Side chains at the interface between a minibinder and an archaeal PadR-like regulator

The surface this minibinder covers is mostly helical, with a strip of small, aliphatic and aromatic residues flanked by acidic side chains. It belongs to an archaeal transcriptional regulator of the PadR-like family. Every structure and binding outcome described here is a computational prediction, and none has been measured.

The target sequence, which may be one domain of the protein: MYDLTGFQRDLLYVVAGLDDPHGLAIKDELEDYYEKEIHHGRLYPNLDTLVEKGLIEKSQRDRRTNEYSTTRRGTREIEARTEWEAGDIDHDG

The starting binder, 63 residues long: PSNMTRKEVVREMLRLANLPGGDPDALRRLKRIVAEDAPRFSQTEGILGAIAIRQAERKVAAQ

Computed backbone of the complex, before any changes:
Amino acid sequence: MYDLTGFQRDLLYVVAGLDDPHGLAIKDELEDYYEKEIHHGRLYPNLDTLVEKGLIEKSQRDRRTNEYSTTRRGTREIEARTEWEAGDIDHDG
Amino acid sequence: PSNMTRKEVVREMLRLANLPGGDPDALRRLKRIVAEDAPRFSQTEGILGAIAIRQAERKVAAQ
Repeated sequence: MYDLTGFQRDLLYVVAGLDDPHGLAIKDELEDYYEKEIHHGRLYPNLDTLVEKGLIEKSQRDRRTNEYSTTRRGTREIEARTEWEAGDIDHDG
Repeated sequence: PSNMTRKEVVREMLRLANLPGGDPDALRRLKRIVAEDAPRFSQTEGILGAIAIRQAERKVAAQ
């Protein structure tokens, strides 16, 4: 599954770099990087899309809190994307 | 830039980000990687590097 928006790819990498983050931790980290606010209505549907694609998994820590983690498929997607960009974009020839 | 390929850099950042516990050596290595290789990162690789450093800093501070 390599049909991600740039925002969805950024989200995937945020989850991969954190240790079982809540949605708020993901939001806070990405807002710090973007230096602008990310609306709840943009964040959570895009996280759910990543779950649907099998790139991250969601588990319920308590009644109101979900944790996210990267699946093996999600990690392979990150590595495959980097290989593709390095081979094509850098023009190593 | 370091001697690593971009693929090797991303793998190493992911490995270091997933190390258990607080590891000051992992933090120093992450900071060196990002400082040396940031000019060639994509936006998304830059996000990974920044988050890995913050996570490692929190883990070190917590021990």

Binder helix 1 lies against target A16 and G17 and the stretch from E79 to E85. Binder helix 3 runs from target R9, D10 and Y13 across to L18, E29, D32 and Y33. Each variant is built on and compared with the template, meaning the best design so far, which is initially the starting binder.

E to K at position 45 is expected to reduce affinity. The binder's glutamate on helix 3 sits near target E85, so reversing its charge might seem to turn repulsion into attraction. Yet the lysine variant has no reliably predicted binding pose, which suggests that this one charge pair is a poor guide to what the position needs.

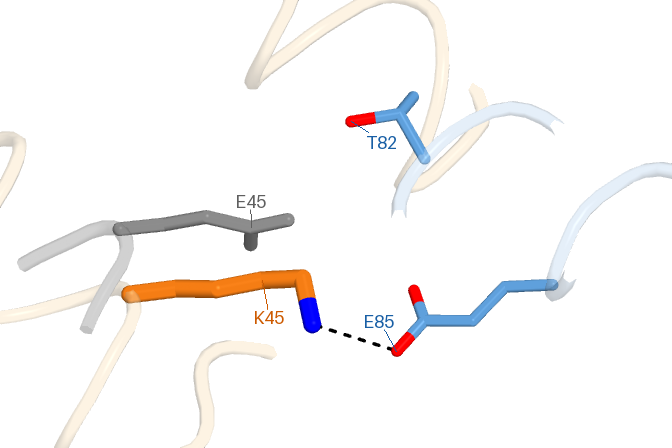
E to K at binder position 45 near target T82 and E85, with the old side chain in gray, the new one in orange and target residues in blue. In every panel, a dashed line is a polar contact in that particular model; the text goes by what most predictions agree on, which may be fewer bonds.

Next door, T to W at position 44 is also expected to reduce affinity. The threonine rests against target R9 and Y13 and hydrogen bonds to D10. With tryptophan, the binder cannot be placed with confidence, perhaps because the broad, rigid ring fits poorly among these residues.

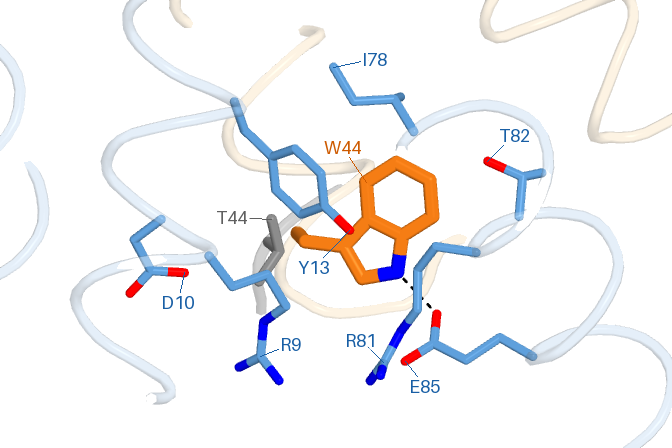
T to W at position 44, with target residues including R9, D10 and Y13.

A to G at position 52 leaves predicted affinity about the same. This helix 3 residue only grazes target G17 in either form, so its methyl group appears to add little. A new contact between binder K7 and target E79 brings no clear benefit.

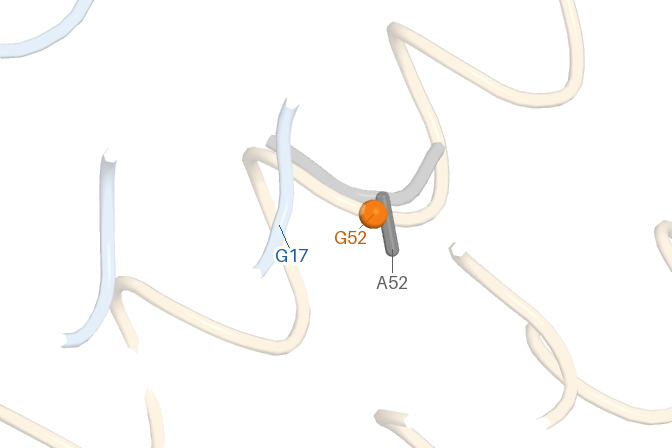
A to G at position 52, beside target G17.

On helix 1, R to L at position 6 is expected to have little effect on affinity. The arginine's salt bridge to target E85 gives way to leucine packing against T82 and A86, and binder S42 gains a hydrogen bond to target E85. The gains may roughly offset the loss, and the template keeps its arginine.

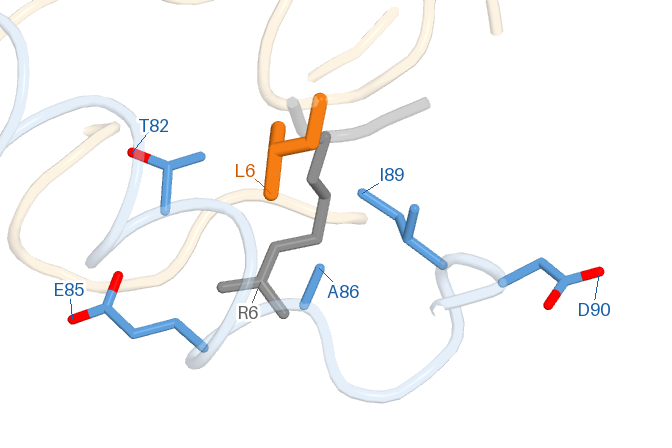
R to L at position 6, with target residues including T82, E85 and A86.

A variant combining L to R at position 14 with Q to R at position 43 is expected to reduce affinity. In the template, binder L14 leans on target A16, while binder Q43 hydrogen bonds to target D10 and has a backbone hydrogen bond with Y33. The variant yields no dependable pose. Either long, charged side chain could be responsible, and the pair does not separate them.

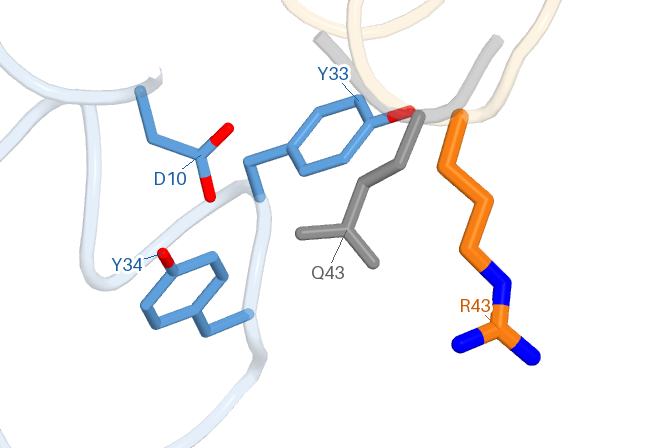
Q to R at position 43 near target D10, Y33 and Y34, with the variant laid onto the template's pose.

With R to N at position 54, predicted affinity is essentially unchanged. The arginine on helix 3 forms salt bridges with target E29 and D32 and lies against D32, whereas the shorter asparagine only brushes E29. Those bridges seem dispensable, as can happen when water competes for charged groups.

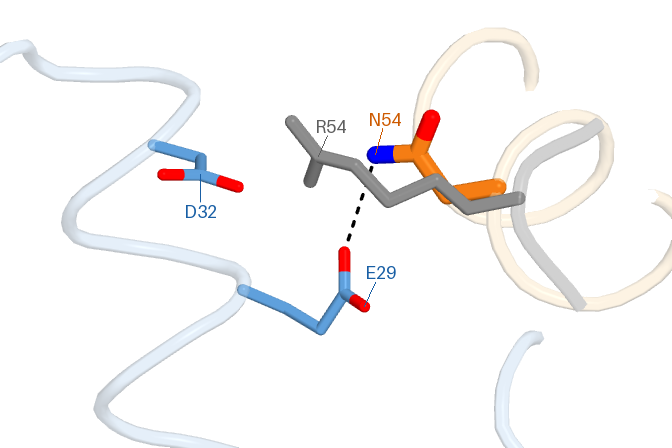
R to N at position 54, facing target E29 and D32.

Together, N to E at position 18 and R to M at position 58 are expected to reduce affinity sharply. Binder N18 has only a glancing contact with target A16, while binder R58 forms a salt bridge with target E29. No convincing complex emerges for the variant. Adding a negative charge and removing a positive one plausibly suits this acidic surface badly, though neither substitution can be singled out.

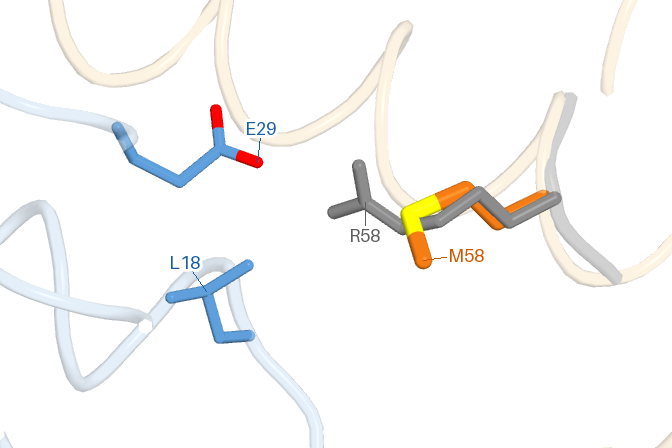
R to M at position 58 near target L18 and E29, with the variant superimposed on the template's pose.

N to L at position 18, made alone, is expected to leave affinity much as it is. Where the asparagine on helix 1 hardly reaches target A16, the leucine settles against the target's loop residues L18 and D19. Binder R6 meanwhile loses its salt bridge to target E85, which may cancel any gain.

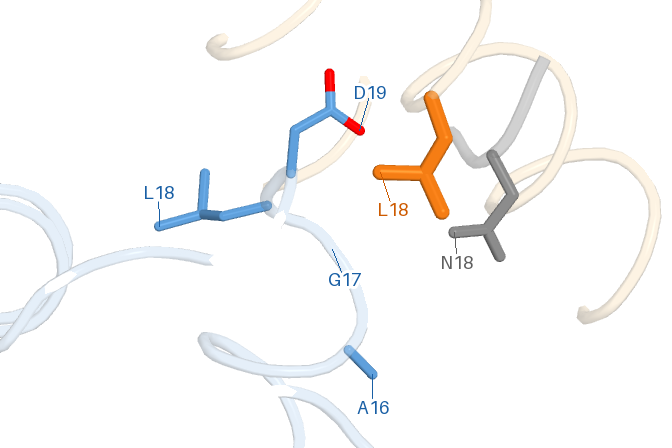
N to L at binder position 18, alongside target A16, G17, L18 and D19.

I to V at position 51 is expected to enhance affinity. Both side chains reach from helix 3 to target V14, G17, L18 and E29, so the contacts alone do not explain the gain. Valine keeps the branched, nonpolar shape with one carbon fewer, and may let the helix sit more comfortably. This variant becomes the template.

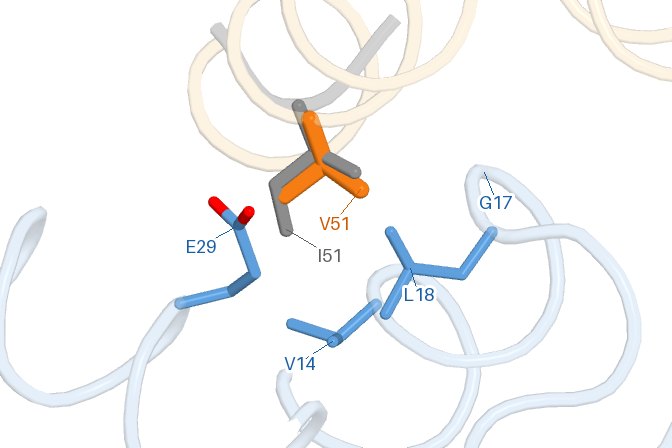
I to V at position 51, among target V14, G17, L18 and E29.

G to W at position 46 is expected to reduce affinity. The glycine scarcely meets target Y33, and the tryptophan makes fuller contact with it. However, binder A50 loses its own contact with that tyrosine, and binder T44 loses its hydrogen bond to target D10. The large ring seems to win its place by unsettling its neighbours on helix 3.

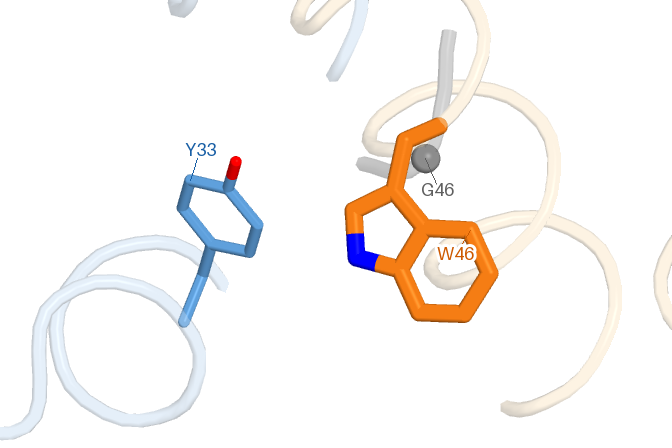
G to W at position 46, next to target Y33.

Further along helix 3, Q to R at position 55 is expected to reduce affinity greatly. The glutamine lies against target L18, while the arginine variant has no well-defined binding pose. A positive charge looks attractive with target D19 nearby, but this site may have trouble accommodating a larger side chain.

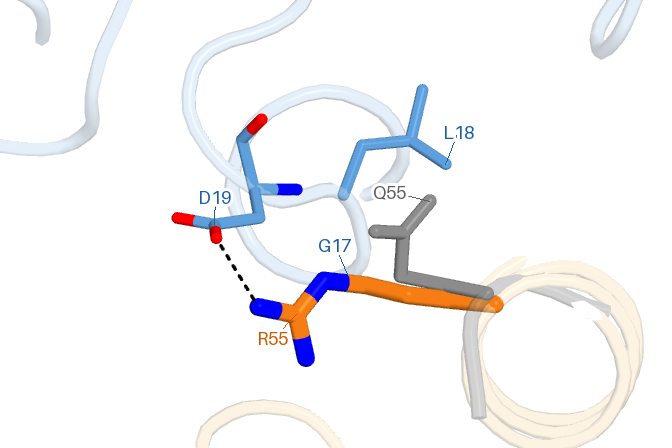
Q to R at position 55, near target G17, L18 and D19.

The substitution E to Q at position 45 is expected to reduce affinity. It removes the negative charge beside target E85, and the new amide hydrogen bonds to both T82 and E85. These favorable-looking contacts do not account for the result. Since lysine also fares worse here, glutamate may have a role that the interface contacts do not reveal.

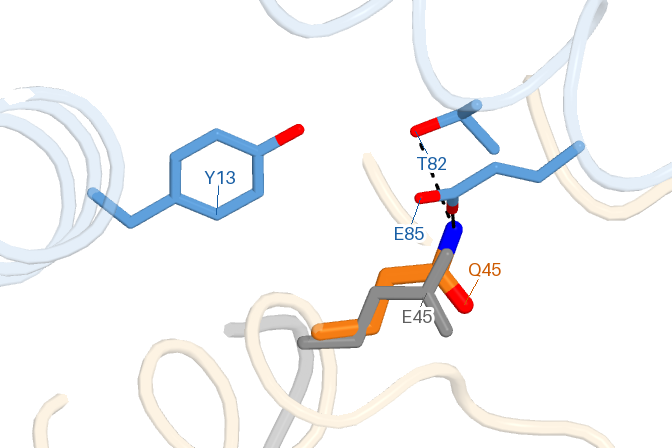
E to Q at position 45, with target Y13, T82 and E85.

A variant with Q to Y at position 55 is expected to reduce affinity. Tyrosine keeps the contact with target L18 and extends to D19, but the salt bridge from binder K59 to target D19 disappears. Taken with the arginine result, this suggests that extra bulk disturbs the fit against the target's loop.

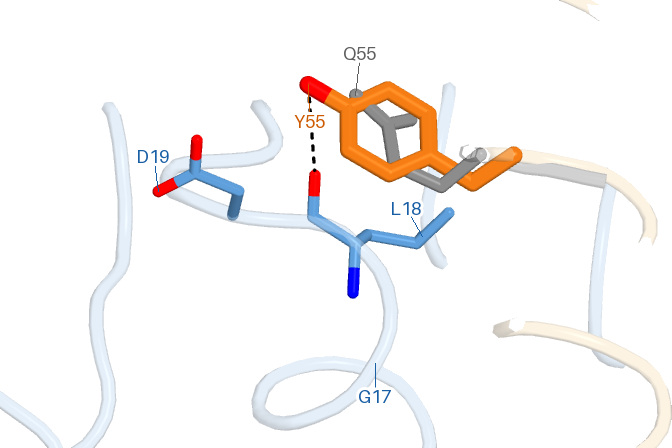
Q to Y at position 55, near target G17, L18 and D19.

Back on helix 1, K to L at position 7 is expected to enhance affinity greatly. The lysine lies along target E83 and forms a salt bridge with it. Leucine gives up that bridge and nestles against both E79 and E83, probably using the nonpolar carbons that lead up to each glutamate's charged tip.

On helix 3, binder I47 gains contact with target V14 and binder L48 with target A16, although binder T44 loses its hydrogen bond to target D10. The benefit may therefore involve better seating of both helices. This variant, carrying L7 and V51, becomes the template.

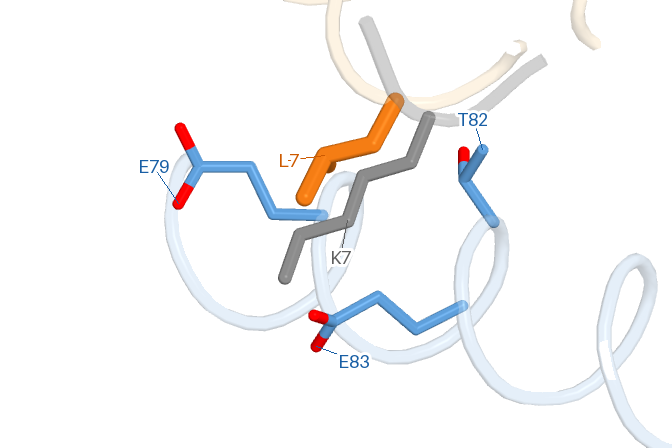
K to L at position 7, with target E79, T82 and E83.

R to H at position 58 is expected to reduce affinity. The arginine's salt bridge to target E29 is lost, and the shorter, mostly neutral histidine finds no lasting partner. A new hydrogen bond from binder Q55 to the backbone of target D19 apparently fails to compensate. Reach and positive charge seem to matter here, which also fits the earlier variant containing methionine.

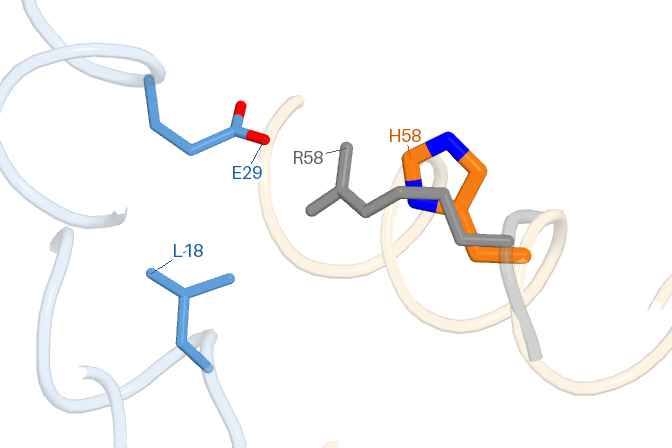
R to H at position 58, near target L18 and E29.

Pairing R to P at position 6 with T to Q at position 44 is expected to enhance affinity. Proline retains the arginine's contact with target A86 but drops the salt bridge to E85, and its rigid ring is often well tolerated near the start of a helix. Glutamine keeps the threonine's contacts with target R9, D10 and Y13 and restores a hydrogen bond to D10, perhaps through its longer, flexible reach. Either or both could supply the gain, and both pass into the template.

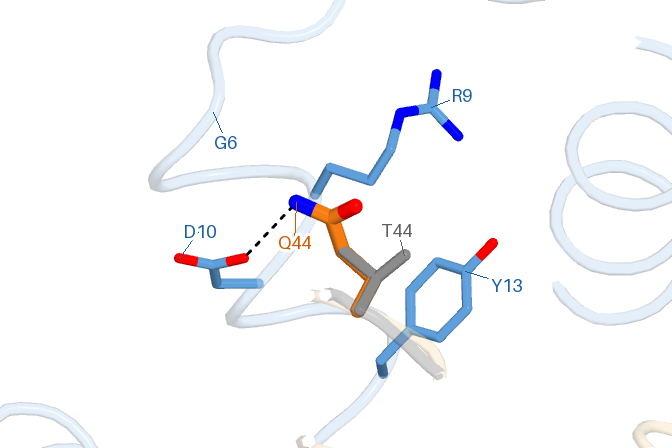
T to Q at position 44, among target G6, R9, D10 and Y13.

Combining P to L at position 6 with L to A at position 7 is expected to reduce affinity. Position 6 shifts its contact from target A86 to T82. At position 7, packing against target E79 and E83 dwindles to a light touch on T82 and E83. Binder R11 gains a salt bridge to target E83 and binder L48 meets target Y13, but binder Q44 no longer packs against target D10. Shortening residue 7 is a plausible cause, though its effect is not isolated.

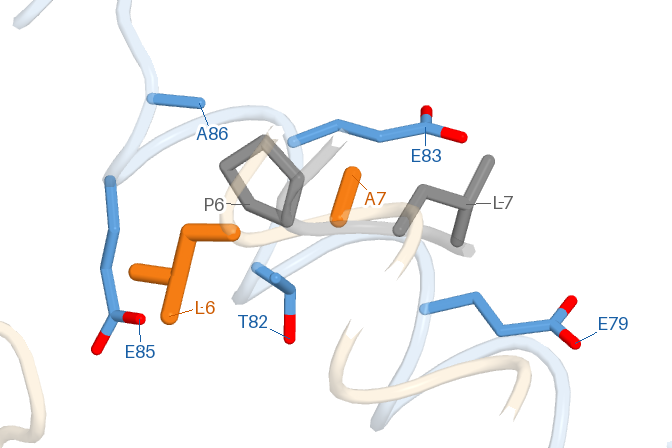
P to L at position 6 and L to A at position 7, with target E79, T82, E83, E85 and A86.

On its own, L to H at position 7 is expected to reduce affinity. Histidine still lies against target E79 and E83, but binder Q44 again loses its packing against target D10. A flat, polar ring may seat the binder less well than leucine does, even while touching the same residues.

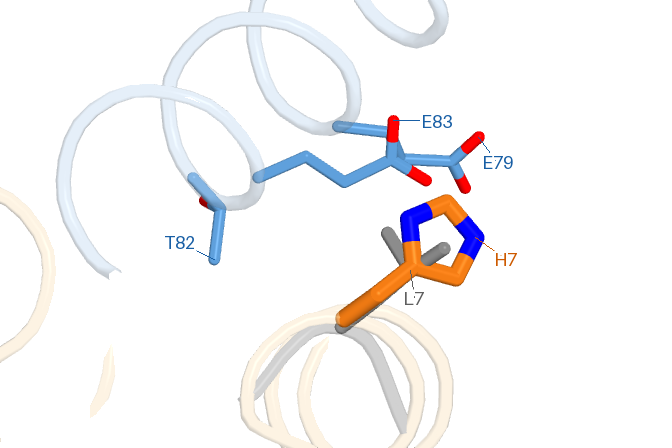
L to H at position 7, with target E79, T82 and E83.

D to E at position 25 makes no appreciable difference to predicted affinity. The residue lies on binder helix 2, and neither side chain keeps a consistent contact with the target. That fits a substitution that preserves charge away from the interface, and the template stays as it is.

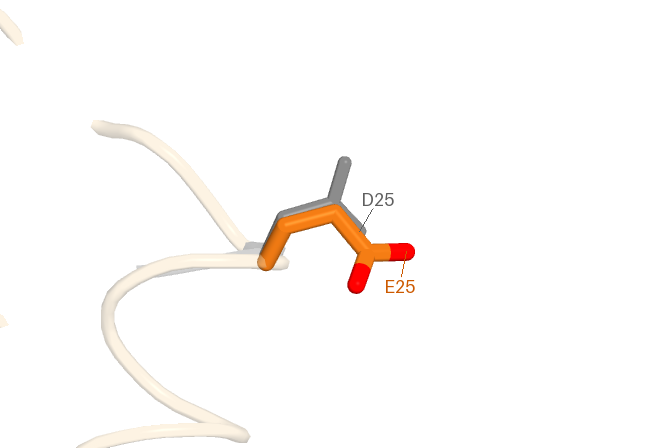
D to E at position 25, with no target residue close enough to be drawn.

The best design overall carries R to P at position 6, K to L at position 7, T to Q at position 44 and I to V at position 51. Together these are expected to enhance affinity greatly over the starting binder, and the interface is predicted with confidence.

Its sequence: PSNMTPLEVVREMLRLANLPGGDPDALRRLKRIVAEDAPRFSQQEGILGAVAIRQAERKVAAQ

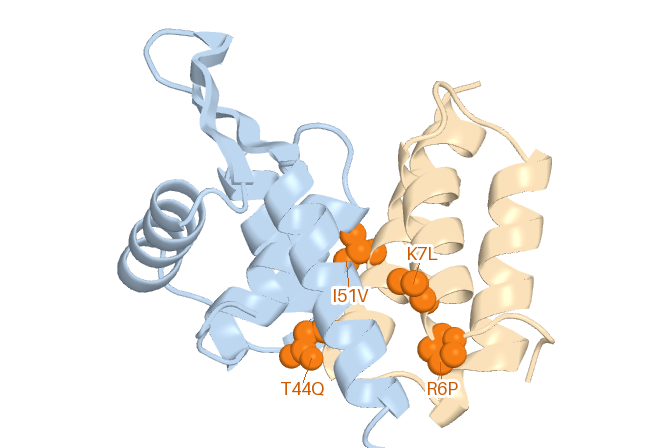
The whole final complex, with the target in pale blue, the binder in pale orange and the side chains that differ from the start as orange spheres.

Against this target, the predictions favor modestly sized nonpolar side chains at two binder sites: leucine at position 7, against target E79 and E83, and valine at position 51, against target G17, L18 and E29. Binder V10, L14, A17, I47 and A50 supply further packing, though none is varied alone. Glutamines at binder positions 43 and 44 hydrogen bond to target D10, with Q44 favored in combination with proline at position 6. Binder R11, R54, R58 and K59 form salt bridges with the target's acidic side chains. Of the two that are varied, position 58 appears to need its long, positive side chain, while position 54 tolerates asparagine.

The predictions disfavor tryptophan at binder positions 44 and 46, arginine or tyrosine in place of glutamine at 55, and lysine or histidine at 7. They also favor keeping glutamate at 45 over lysine or glutamine, despite its acidic neighbour. Positive charge is best not added simply because the target is acidic, since in these models a side chain's fit often seems to count for more than a nearby opposite charge.